The site on the target was distinguished by a helical phenylalanine with acidic residues close by and a methionine-bearing strand beside it. The target was spermidine N(1)-acetyltransferase from Bacillota, an enzyme that transfers an acetyl group to polyamines.

Target sequence: MRIEDAIIDLGDHQLLLRNAGEEDAEMLLECLKTTCGETRFLVKEPEEIDLTLDDERKFIHNQNESKQNIMLLGFVDGEYVGNCSLMGMEQGRYHHRASLGIALYQKYTGRGIGKAMIGKLIEIAKEHQFEQIELEVVADNQRAIALYKKMGFEIFGTFPNNMKYKDGTYADAYWMMKRL

The binder was a minibinder of 67 residues, built from three helices and a tail.

Starting design: MSAEQMERLLFALMRMYGFRIGWILYRKLREGEESPAKVKAFLRALRRSMERAGRRFPPEAEEVLRS

Predicted structure:
């Protein structure tokens, strides 16, 4: 799905949200090779499976041409701060459902950027007549969970022991949903 | 494997790796879908990566490995 560029006022700064273009593919692949664009709560890229620049270009093309999927890149003062996405199922019994994803650099967390991204995705989901938005979040990501709850998401399930840390302790993952 | 099973697998990968990486991984898996052995080998590689990351392998993917 394509949108007009959105500028969201955050007070001291502005968030630009736009579709990716082919020219963004190198930047997006480079961000996978660094810790920038990832939270510690997402699974690291599988090294056994080589992700290429061609893979990124194909992804960008598919999202822009999709009727049920969108990815938006976020920029503050011309700097890439992360991306957000909404994905629907094309066919079957699940076409009313959308999945939400946000990948934001840790240094840009706590500045209202995540709230603005979620708000824009909720707006898009309503326009495309999705009936619900769903996500998975690691249970110890208290900031994200608090924000999702504030935005009207509720926990509907728990994936127990979703993560095992190196010290042998476990964390659950929550499944959350907002009815539209 | 049914289209419905594949779609559930896609959503599981996206929840786990995020939308972009999960979608790319799903598309690479689809490139080998005509060969059940290649699909299962790909899923076993993902399982190893997730174990190193301390993450549970999704039940949607286990279903495919059992089939």
């Amino acid at each position: 799905m394509r949108i007009e560029d959105a500028i969201i006022d955050l007070g001291d700064h502005q968030l630009l949200l736009r579709n990716a273009g082919e020219e963004d593919a190198e930047m997006l692949l480079e961000c996978l090779k660094t810790t920038c664009g990832e939270t510690r709560f997402l699974v690291k890229e599988p090294e056994e499976i080589d992700l290429t620049l061609d893979d990124e270009r194909k992804f960008i093309h598919n999202q822009n041409e999709s009727k049920q999927n969108i990815m938006l890149l976020g920029f503050v003062d011309g700097e890439y701060v992360g991306n957000c996405s909404l994905m629907g199922m094309e066919q079957g019994r699940y076409h009313h459902r959308a999945s939400l994803g946000i990948a934001l650099y840790q240094k840009y967390t706590g500045r209202g950027i995540g709230k603005a991204m979620i708000g824009k995705l909720i707006e898009i989901a309503k326009e495309h007549q999705f009936e619900q938005i769903e996500l998975e979040v690691v249970a110890d990501n208290q900031r994200a969970i608090a924000l999702y709850k504030k935005m009207g998401f509720e926990i509907f399930g728990t994936f127990p022991n979703n993560m095992k840390y190196k010290d042998g302790t476990y964390a659950d993952a929550y499944w959350m949903m907002k009815r539209l | 494997m049914s289209a419905e099973q594949m779609e559930r697998l896609l959503f599981a990968l996206m929840r786990m790796y995020g939308f972009r990486i999960g979608w790319i991984l799903y598309r690479k898996l689809r490139e080998g879908e005509e060969s059940p052995a290649k699909v299962k080998a790909f899923l076993r590689a993902l399982r190893r990566s997730m174990e190193r990351a301390g993450r549970r392998f999704p039940p949607e993917a286990e279903e495919v490995l059992r089939s």

The phenylalanine was the target's F59, which shared its helix with D55 and E56; M87 and M89 lay on and beside the strand. Binder helix 2 covered F59 with F19, R20, W23 and I24, while R20 and K28 formed salt bridges with E56 and D55. Helix 1 set L10, F11 and M14 against M87, and helix 3 faced the target loop containing P46, E48 and I49. The structures and the binding outcomes alike were computed, and nothing was measured in the laboratory.

Trial 1 combined the edits R20I and R52Q. Scoring of the pair against the target placed it below the current lead, the starting design, which was predicted to bind better and was kept. In the lead, R20 on helix 2 packed on L32, E56 and F59 and bridged to E56, while R52 on helix 3 bridged to E48. No dependable pose was predicted for the variant. Both edits removed a positive charge facing an acid, which probably contributed.

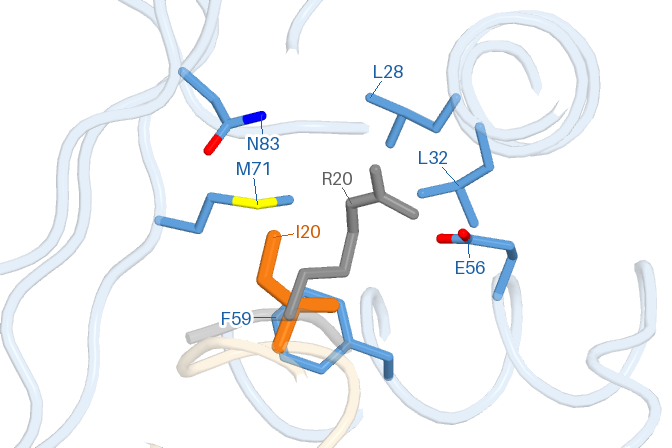
R20I, with the old side chain in gray, the new one in orange and target residues including L32, E56 and F59 in blue. Here and below, any dashes link polar atoms that lie close in one sampled model; the discussion ignores those that don't recur across predictions.

Trial 2 combined M14A, W23F and S49Y. The predicted outcome for binding was a decline, and the lead stayed. M14 had packed on the target's M87, W23 on K58, F59 and N62, and S49 on P46. The variant's contacts could not be placed reliably. Two of the edits shortened or narrowed side chains in nonpolar contacts, a plausible cause, although the bulkier Y49 may also have mattered.

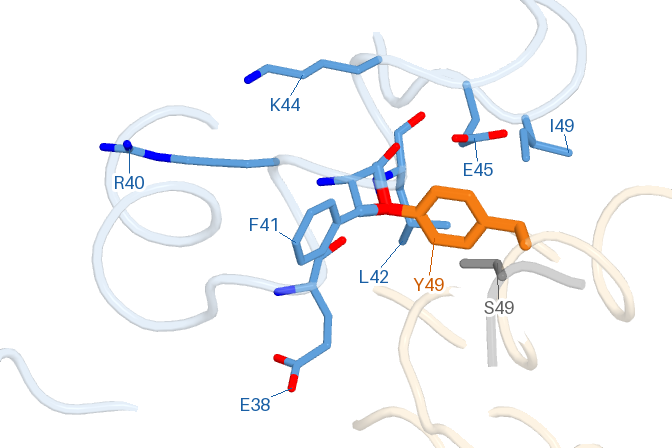
S49Y on helix 3, drawn with target residues including F41, E45 and I49.

Trial 3 combined E7S, F19L and R20I. Relative to the lead, these edits made the binder a poorer predicted binder of the target, and they were dropped. F19 had packed on F59, Q63, N69, S85 and M87, E7 on M89, and R20 on L32, E56 and F59 with its salt bridge to E56. The modelled pose of the variant was too uncertain to interpret. Loss of the aromatic ring at position 19 and of the charge at position 20 may both have contributed.

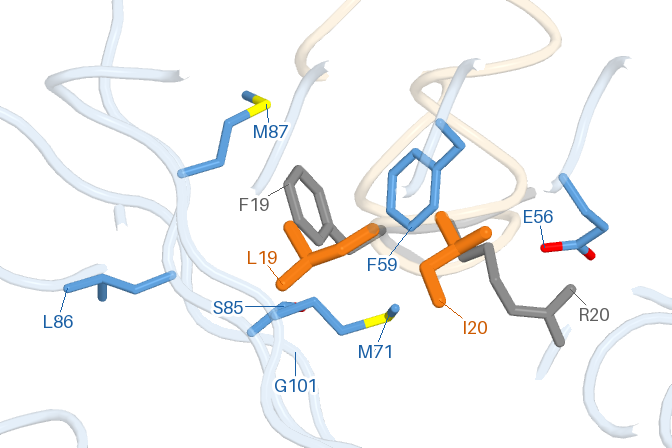
F19L and R20I on helix 2, drawn with target residues including E56, F59, M71 and M87.

Trial 4 combined F11R and E31D. Scoring against the target placed the pair about level with the lead, a predicted tie that left the lead in place. F11 had packed on M87, M89 and S99; R11 kept only M89 of these, but its side chain gained a hydrogen bond to the backbone of G88. Position 31 had no lasting target contact before or after. The new polar contact may have offset the lost nonpolar ones.

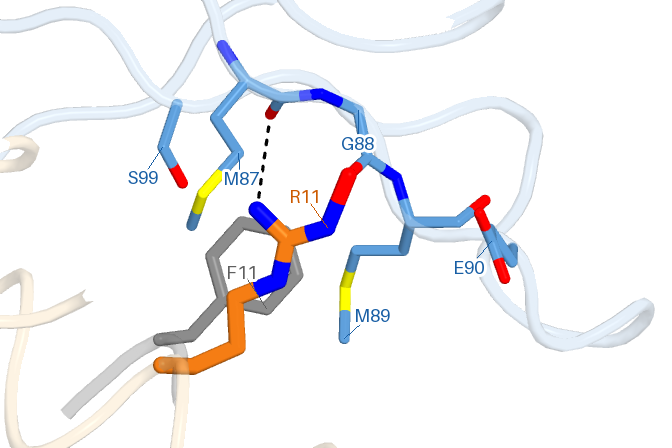
F11R on helix 1, drawn with target residues including M87, G88 and M89.

Trial 5 combined R48F and R55K. The predicted outcome for binding was a decline, and neither edit was carried forward. R55, in the tail, had packed on V43, N162 and M163, bridged to E136 and hydrogen-bonded to N162; R48 lay only near E48. The prediction gave no trustworthy placement for the new side chains. Lysine preserved the charge at position 55, so charge loss there was not the cause; exchanging R48 for a nonpolar ring near an acid may have been part of it.

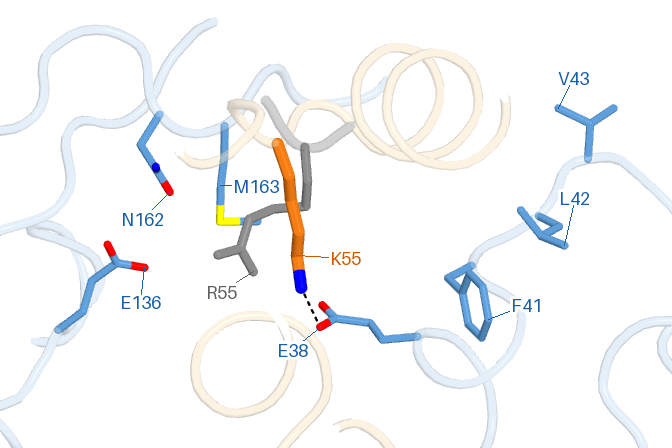
R55K in the binder's tail, drawn with target residues including V43, E136, N162 and M163.

Trial 6 combined A3P and R27L. Relative to the lead, these edits made the binder a better predicted binder of the target, and the variant became the current lead. R27, on helix 2, had made no steady contact, whereas L27 packed on F59 and N62. P3 came only close to Q91. Elsewhere, R15 gained a salt bridge with E136 and E31 one with K58. The nonpolar contact between L27 and F59 was a likely contributor, though the edits were not separated.

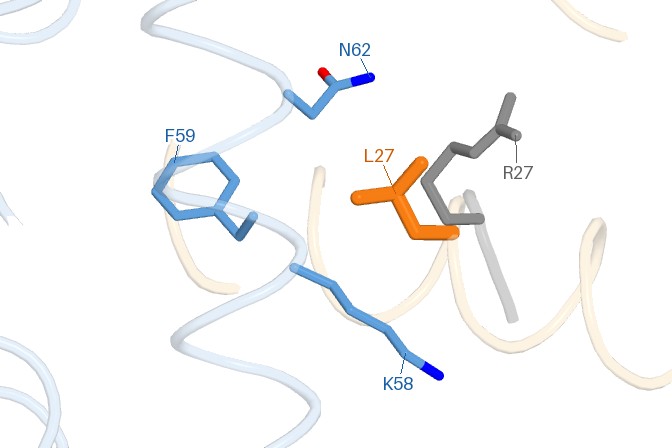
R27L on helix 2, drawn with target residues K58, F59 and N62.

Trial 7 combined P3N and R52H. Scoring against the target placed the pair below the current lead, so P3 and R52 were retained on the strength of that prediction. R52 had bridged to E47 and E48, while H52 only approached E45. The pose also shifted: R15 lost its bridge to E136, and Y17 its packing on V43 and P46. Histidine, usually mostly neutral, was probably a weaker partner for these acids.

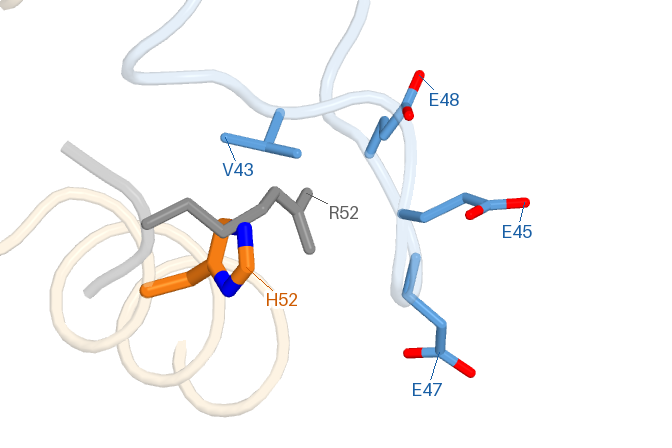
R52H on helix 3, drawn with target residues V43, E45, E47 and E48.

Trial 8 combined Y17A and R48H. The predicted outcome for binding was a large decline, and the lead was unchanged. Y17 on helix 1 had packed on V43, K44, E45 and P46, and R48 had sat near E48. No firm pose was available for the variant. Replacing a large aromatic side chain with a methyl group probably left much of that loop uncovered.

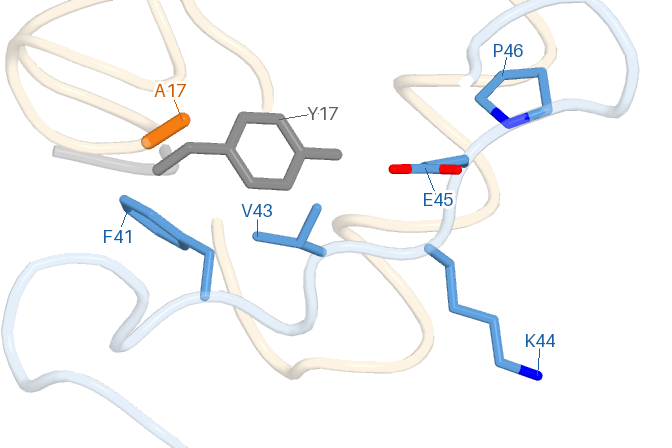
Y17A on helix 1, drawn with target residues including V43, K44, E45 and P46.

Trial 9 combined F42Y and R52Y. Relative to the lead, these edits made the binder a much poorer predicted binder of the target, and they were discarded. F42 on helix 3 had packed on I49, and R52 had bridged to E47 and E48. The variant's interface was not predicted with confidence. Loss of the positive charge at position 52 may have contributed, as may the hydroxyl added beside I49.

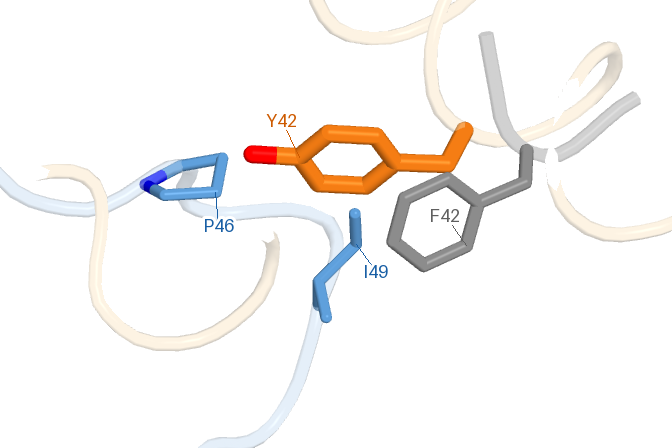
F42Y on helix 3, drawn with target residues P46 and I49.

Trial 10 combined R20K and K28R. Scoring against the target placed the pair below the current lead, and the predicted preference was for the original residues. R20 had packed on L28, E56, F59 and M71 and bridged to E56; K28 had packed on I49, L51 and D55, bridged to D55 and hydrogen-bonded to the backbone of D50. Both edits conserved charge, so charge alone did not explain the result, and the uncertain pose offered no further clue.

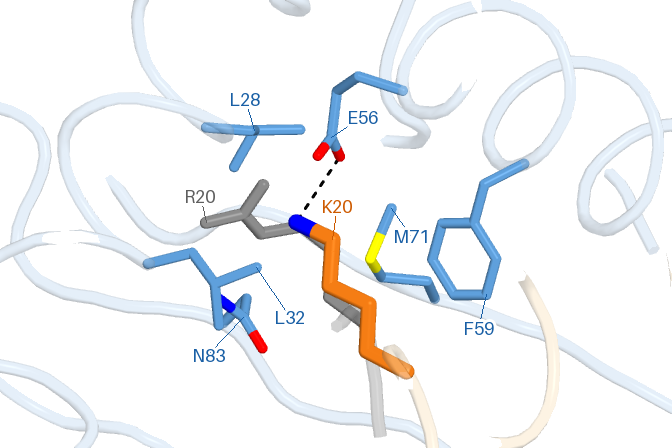
R20K on helix 2, drawn with target residues including L28, E56, F59 and M71.

Trial 11 combined M14V and M16Q. The predicted outcome for binding was a large improvement, and the variant became the current lead. V14 still packed on M87. At position 16, a hydrogen bond between the binder's backbone and that of V43 gave way to mere proximity. On helix 3, R48 now packed on E48 and the side chain of S49 hydrogen-bonded to that residue's backbone. These contacts did not clearly account for so large a gain.

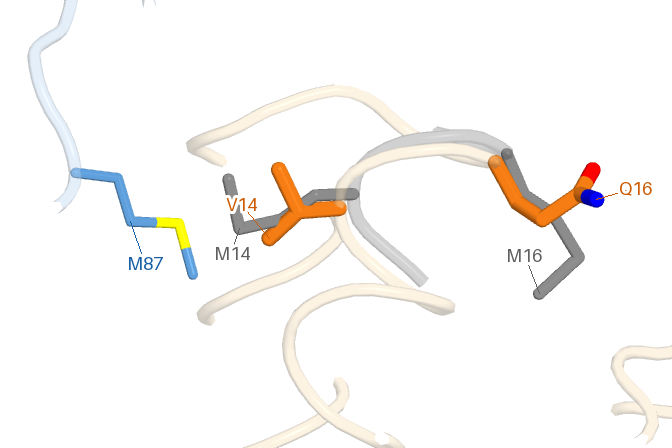
M14V and M16Q on helix 1, drawn with the target's M87.

Trial 12 combined Q5E, Q16A and I21Y. Relative to the lead, these edits made the binder a much poorer predicted binder of the target, and the lead stood. I21 had packed on L32 and E45; Y21 kept both and added P46 and L51. Nevertheless, R20 lost its packing on E56, W23 on Q63 and L25 on P46. The larger side chain at position 21 may have disturbed its neighbours, but the three edits were not tested apart.

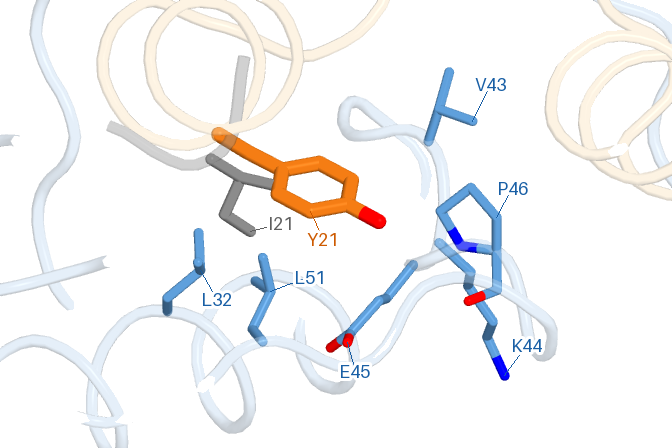
I21Y on helix 2, drawn with target residues including L32, E45, P46 and L51.

Trial 13 combined E4K, Y17H and F19Y. Scoring against the target placed the set far below the current lead, a prediction that left the lead intact. Y19 kept most of F19's packing and gained a hydrogen bond to Q63, but lost M71. K4 lost E4's contact with Q91, and H17 exchanged packing on V43 and P46 for a marginal approach to F41. The smaller ring at position 17 may have covered the loop less well.

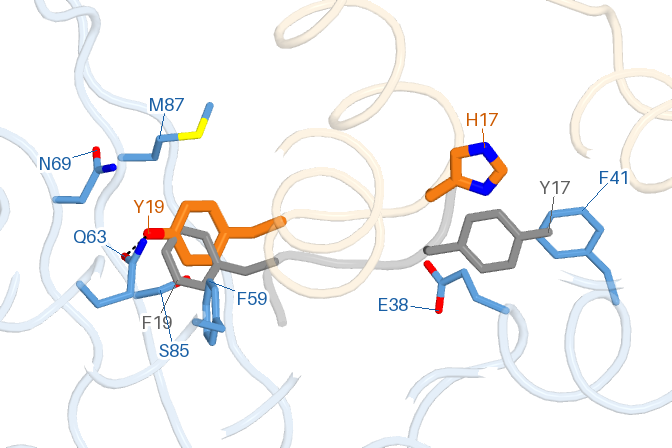
F19Y and Y17H, drawn with target residues including F41, F59, Q63 and M87.

Trial 14 combined Y17W and K28R. The predicted outcome for binding was a decline, and the edits were not kept. W17 packed on V43 and P46 as Y17 had, and also on K44 and E45. R28 retained the salt bridge with D55 and the hydrogen bond to the backbone of D50, but no longer packed on I49 or D55. That lost packing was a possible cause, despite the preserved charge.

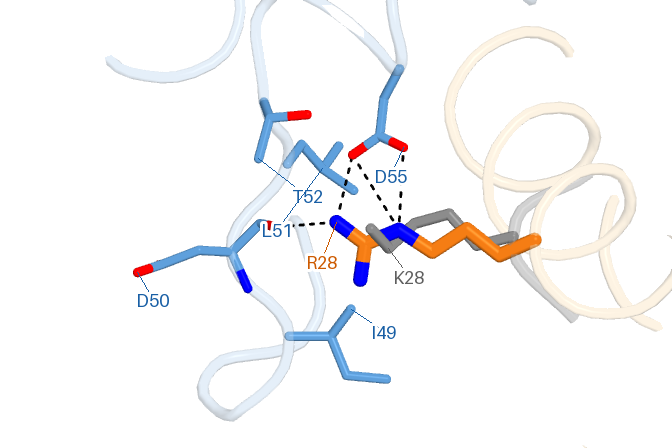
K28R on helix 2, drawn with target residues including I49, D50 and D55.

Trial 15 combined F11Y and E31D. Relative to the lead, these edits made the binder a roughly equivalent predicted binder of the target, so the lead was not replaced. Y11 kept F11's packing on M87 and M89 and added side-chain hydrogen bonds to the backbones of M87 and G88. D31 kept the salt bridge with K58 and was no longer close to the like-charged D55. Any benefit from the new polar contacts was evidently small or offset.

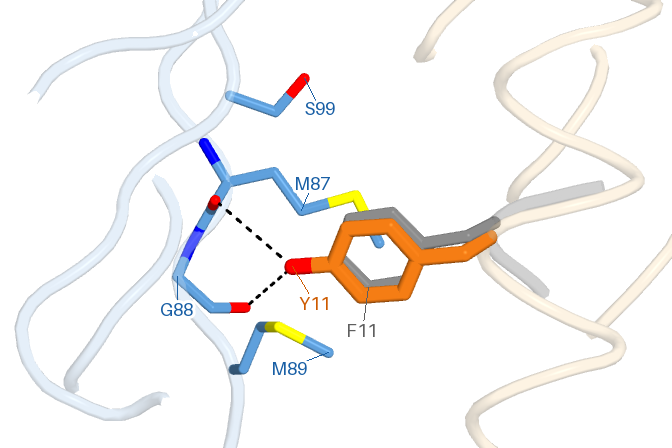
F11Y on helix 1, drawn with target residues M87, G88, M89 and S99.

Trial 16 combined L25Y, R48L and S49G. Scoring against the target placed the set below the current lead, which was again predicted to be the better binder. Y25 kept L25's contacts with P46 and I49 and added L51. L48, however, lost the salt bridge with E48, and G49 lost the side-chain hydrogen bonds to the backbones of E47 and E48. Loss of these polar contacts on helix 3 was a reasonable explanation.

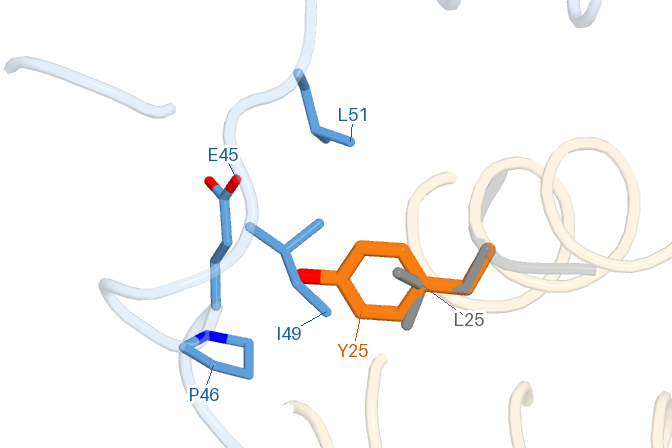
L25Y on helix 2, drawn with target residues E45, P46, I49 and L51.

Trial 17 combined P3T, E4H and L25F. The predicted outcome for binding was a decline, and the lead was retained. F25 held P46 and gained L51 but gave up I49, which K28 also released. H4 barely reached Q91, on which E4 had packed. The bulkier ring at position 25 may have fitted less well beside I49.

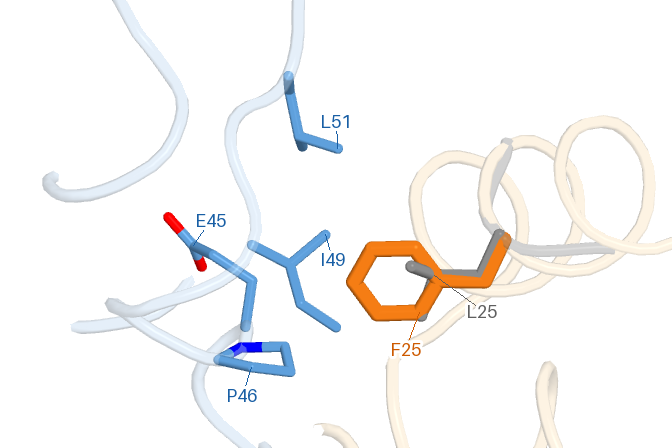
L25F on helix 2, drawn with target residues E45, P46, I49 and L51.

Trial 18 combined L13F, I21Y and G32K. Relative to the lead, these edits made the binder a better predicted binder of the target, and the variant became the current lead. I21 had packed on L32 and E45, whereas Y21 packed on T39, F41 and L51. Position 13 touched nothing steadily before or after, and K32 came only near E48. Y17 lost its packing on V43 and P46. Aromatic contact between Y21 and F41 may have helped, although the same edit had formed part of the losing set in trial 12.

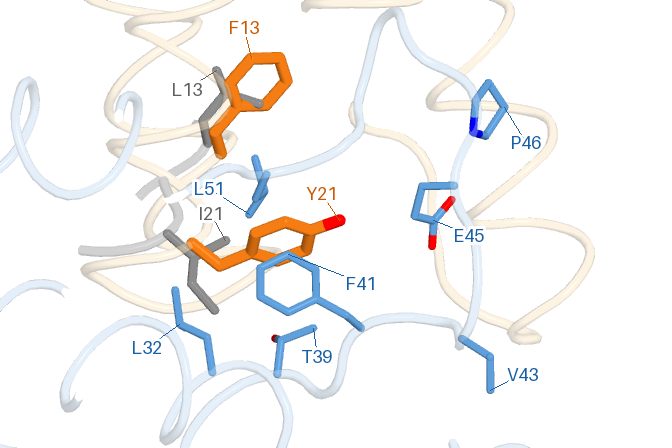
I21Y and L13F, drawn with target residues including T39, F41 and L51.

The design from trial 18 was the best of the series, and was predicted to bind far better than the starting design. It carried A3P, L13F, M14V, M16Q, I21Y, R27L and G32K.

Final design: MSPEQMERLLFAFVRQYGFRYGWILYLKLREKEESPAKVKAFLRALRRSMERAGRRFPPEAEEVLRS

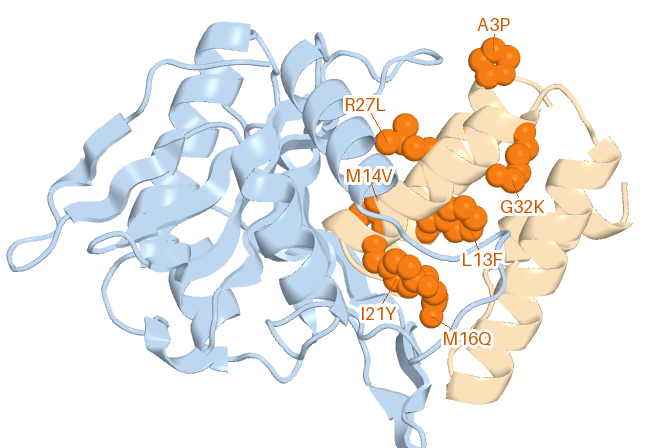
The whole final complex, with the target in pale blue, the binder in pale orange and the side chains that differ from the start as orange spheres.

The predictions favored a binder whose second helix carried most of the interface. Around F59 they favored nonpolar side chains at positions 19, 23, 24 and 27, with phenylalanine at 19 outlasting leucine and tyrosine. Arginine at 20 and lysine at 28 suited the acids E56 and D55; substitutes at both positions appeared only in losing sets, even when charge was conserved. Against M87, position 14 accepted valine in a winning pair, while alanine appeared in a losing set. Position 11 was tolerant: phenylalanine, arginine and tyrosine scored about alike, the latter two alongside E31D. Facing the loop, leucine at 25, phenylalanine at 42 and serine at 49 were favored over the alternatives tried. Tyrosine at 21 depended on its accompanying edits. Tyrosine at 17 outlasted alanine, histidine and tryptophan, yet the final design did without its loop packing. The predictions advised against trimming large nonpolar side chains over F59, or removing positive charge near E47, E48 and E56. Because every trial combined edits, these remained preferences of the predictions, not isolated effects.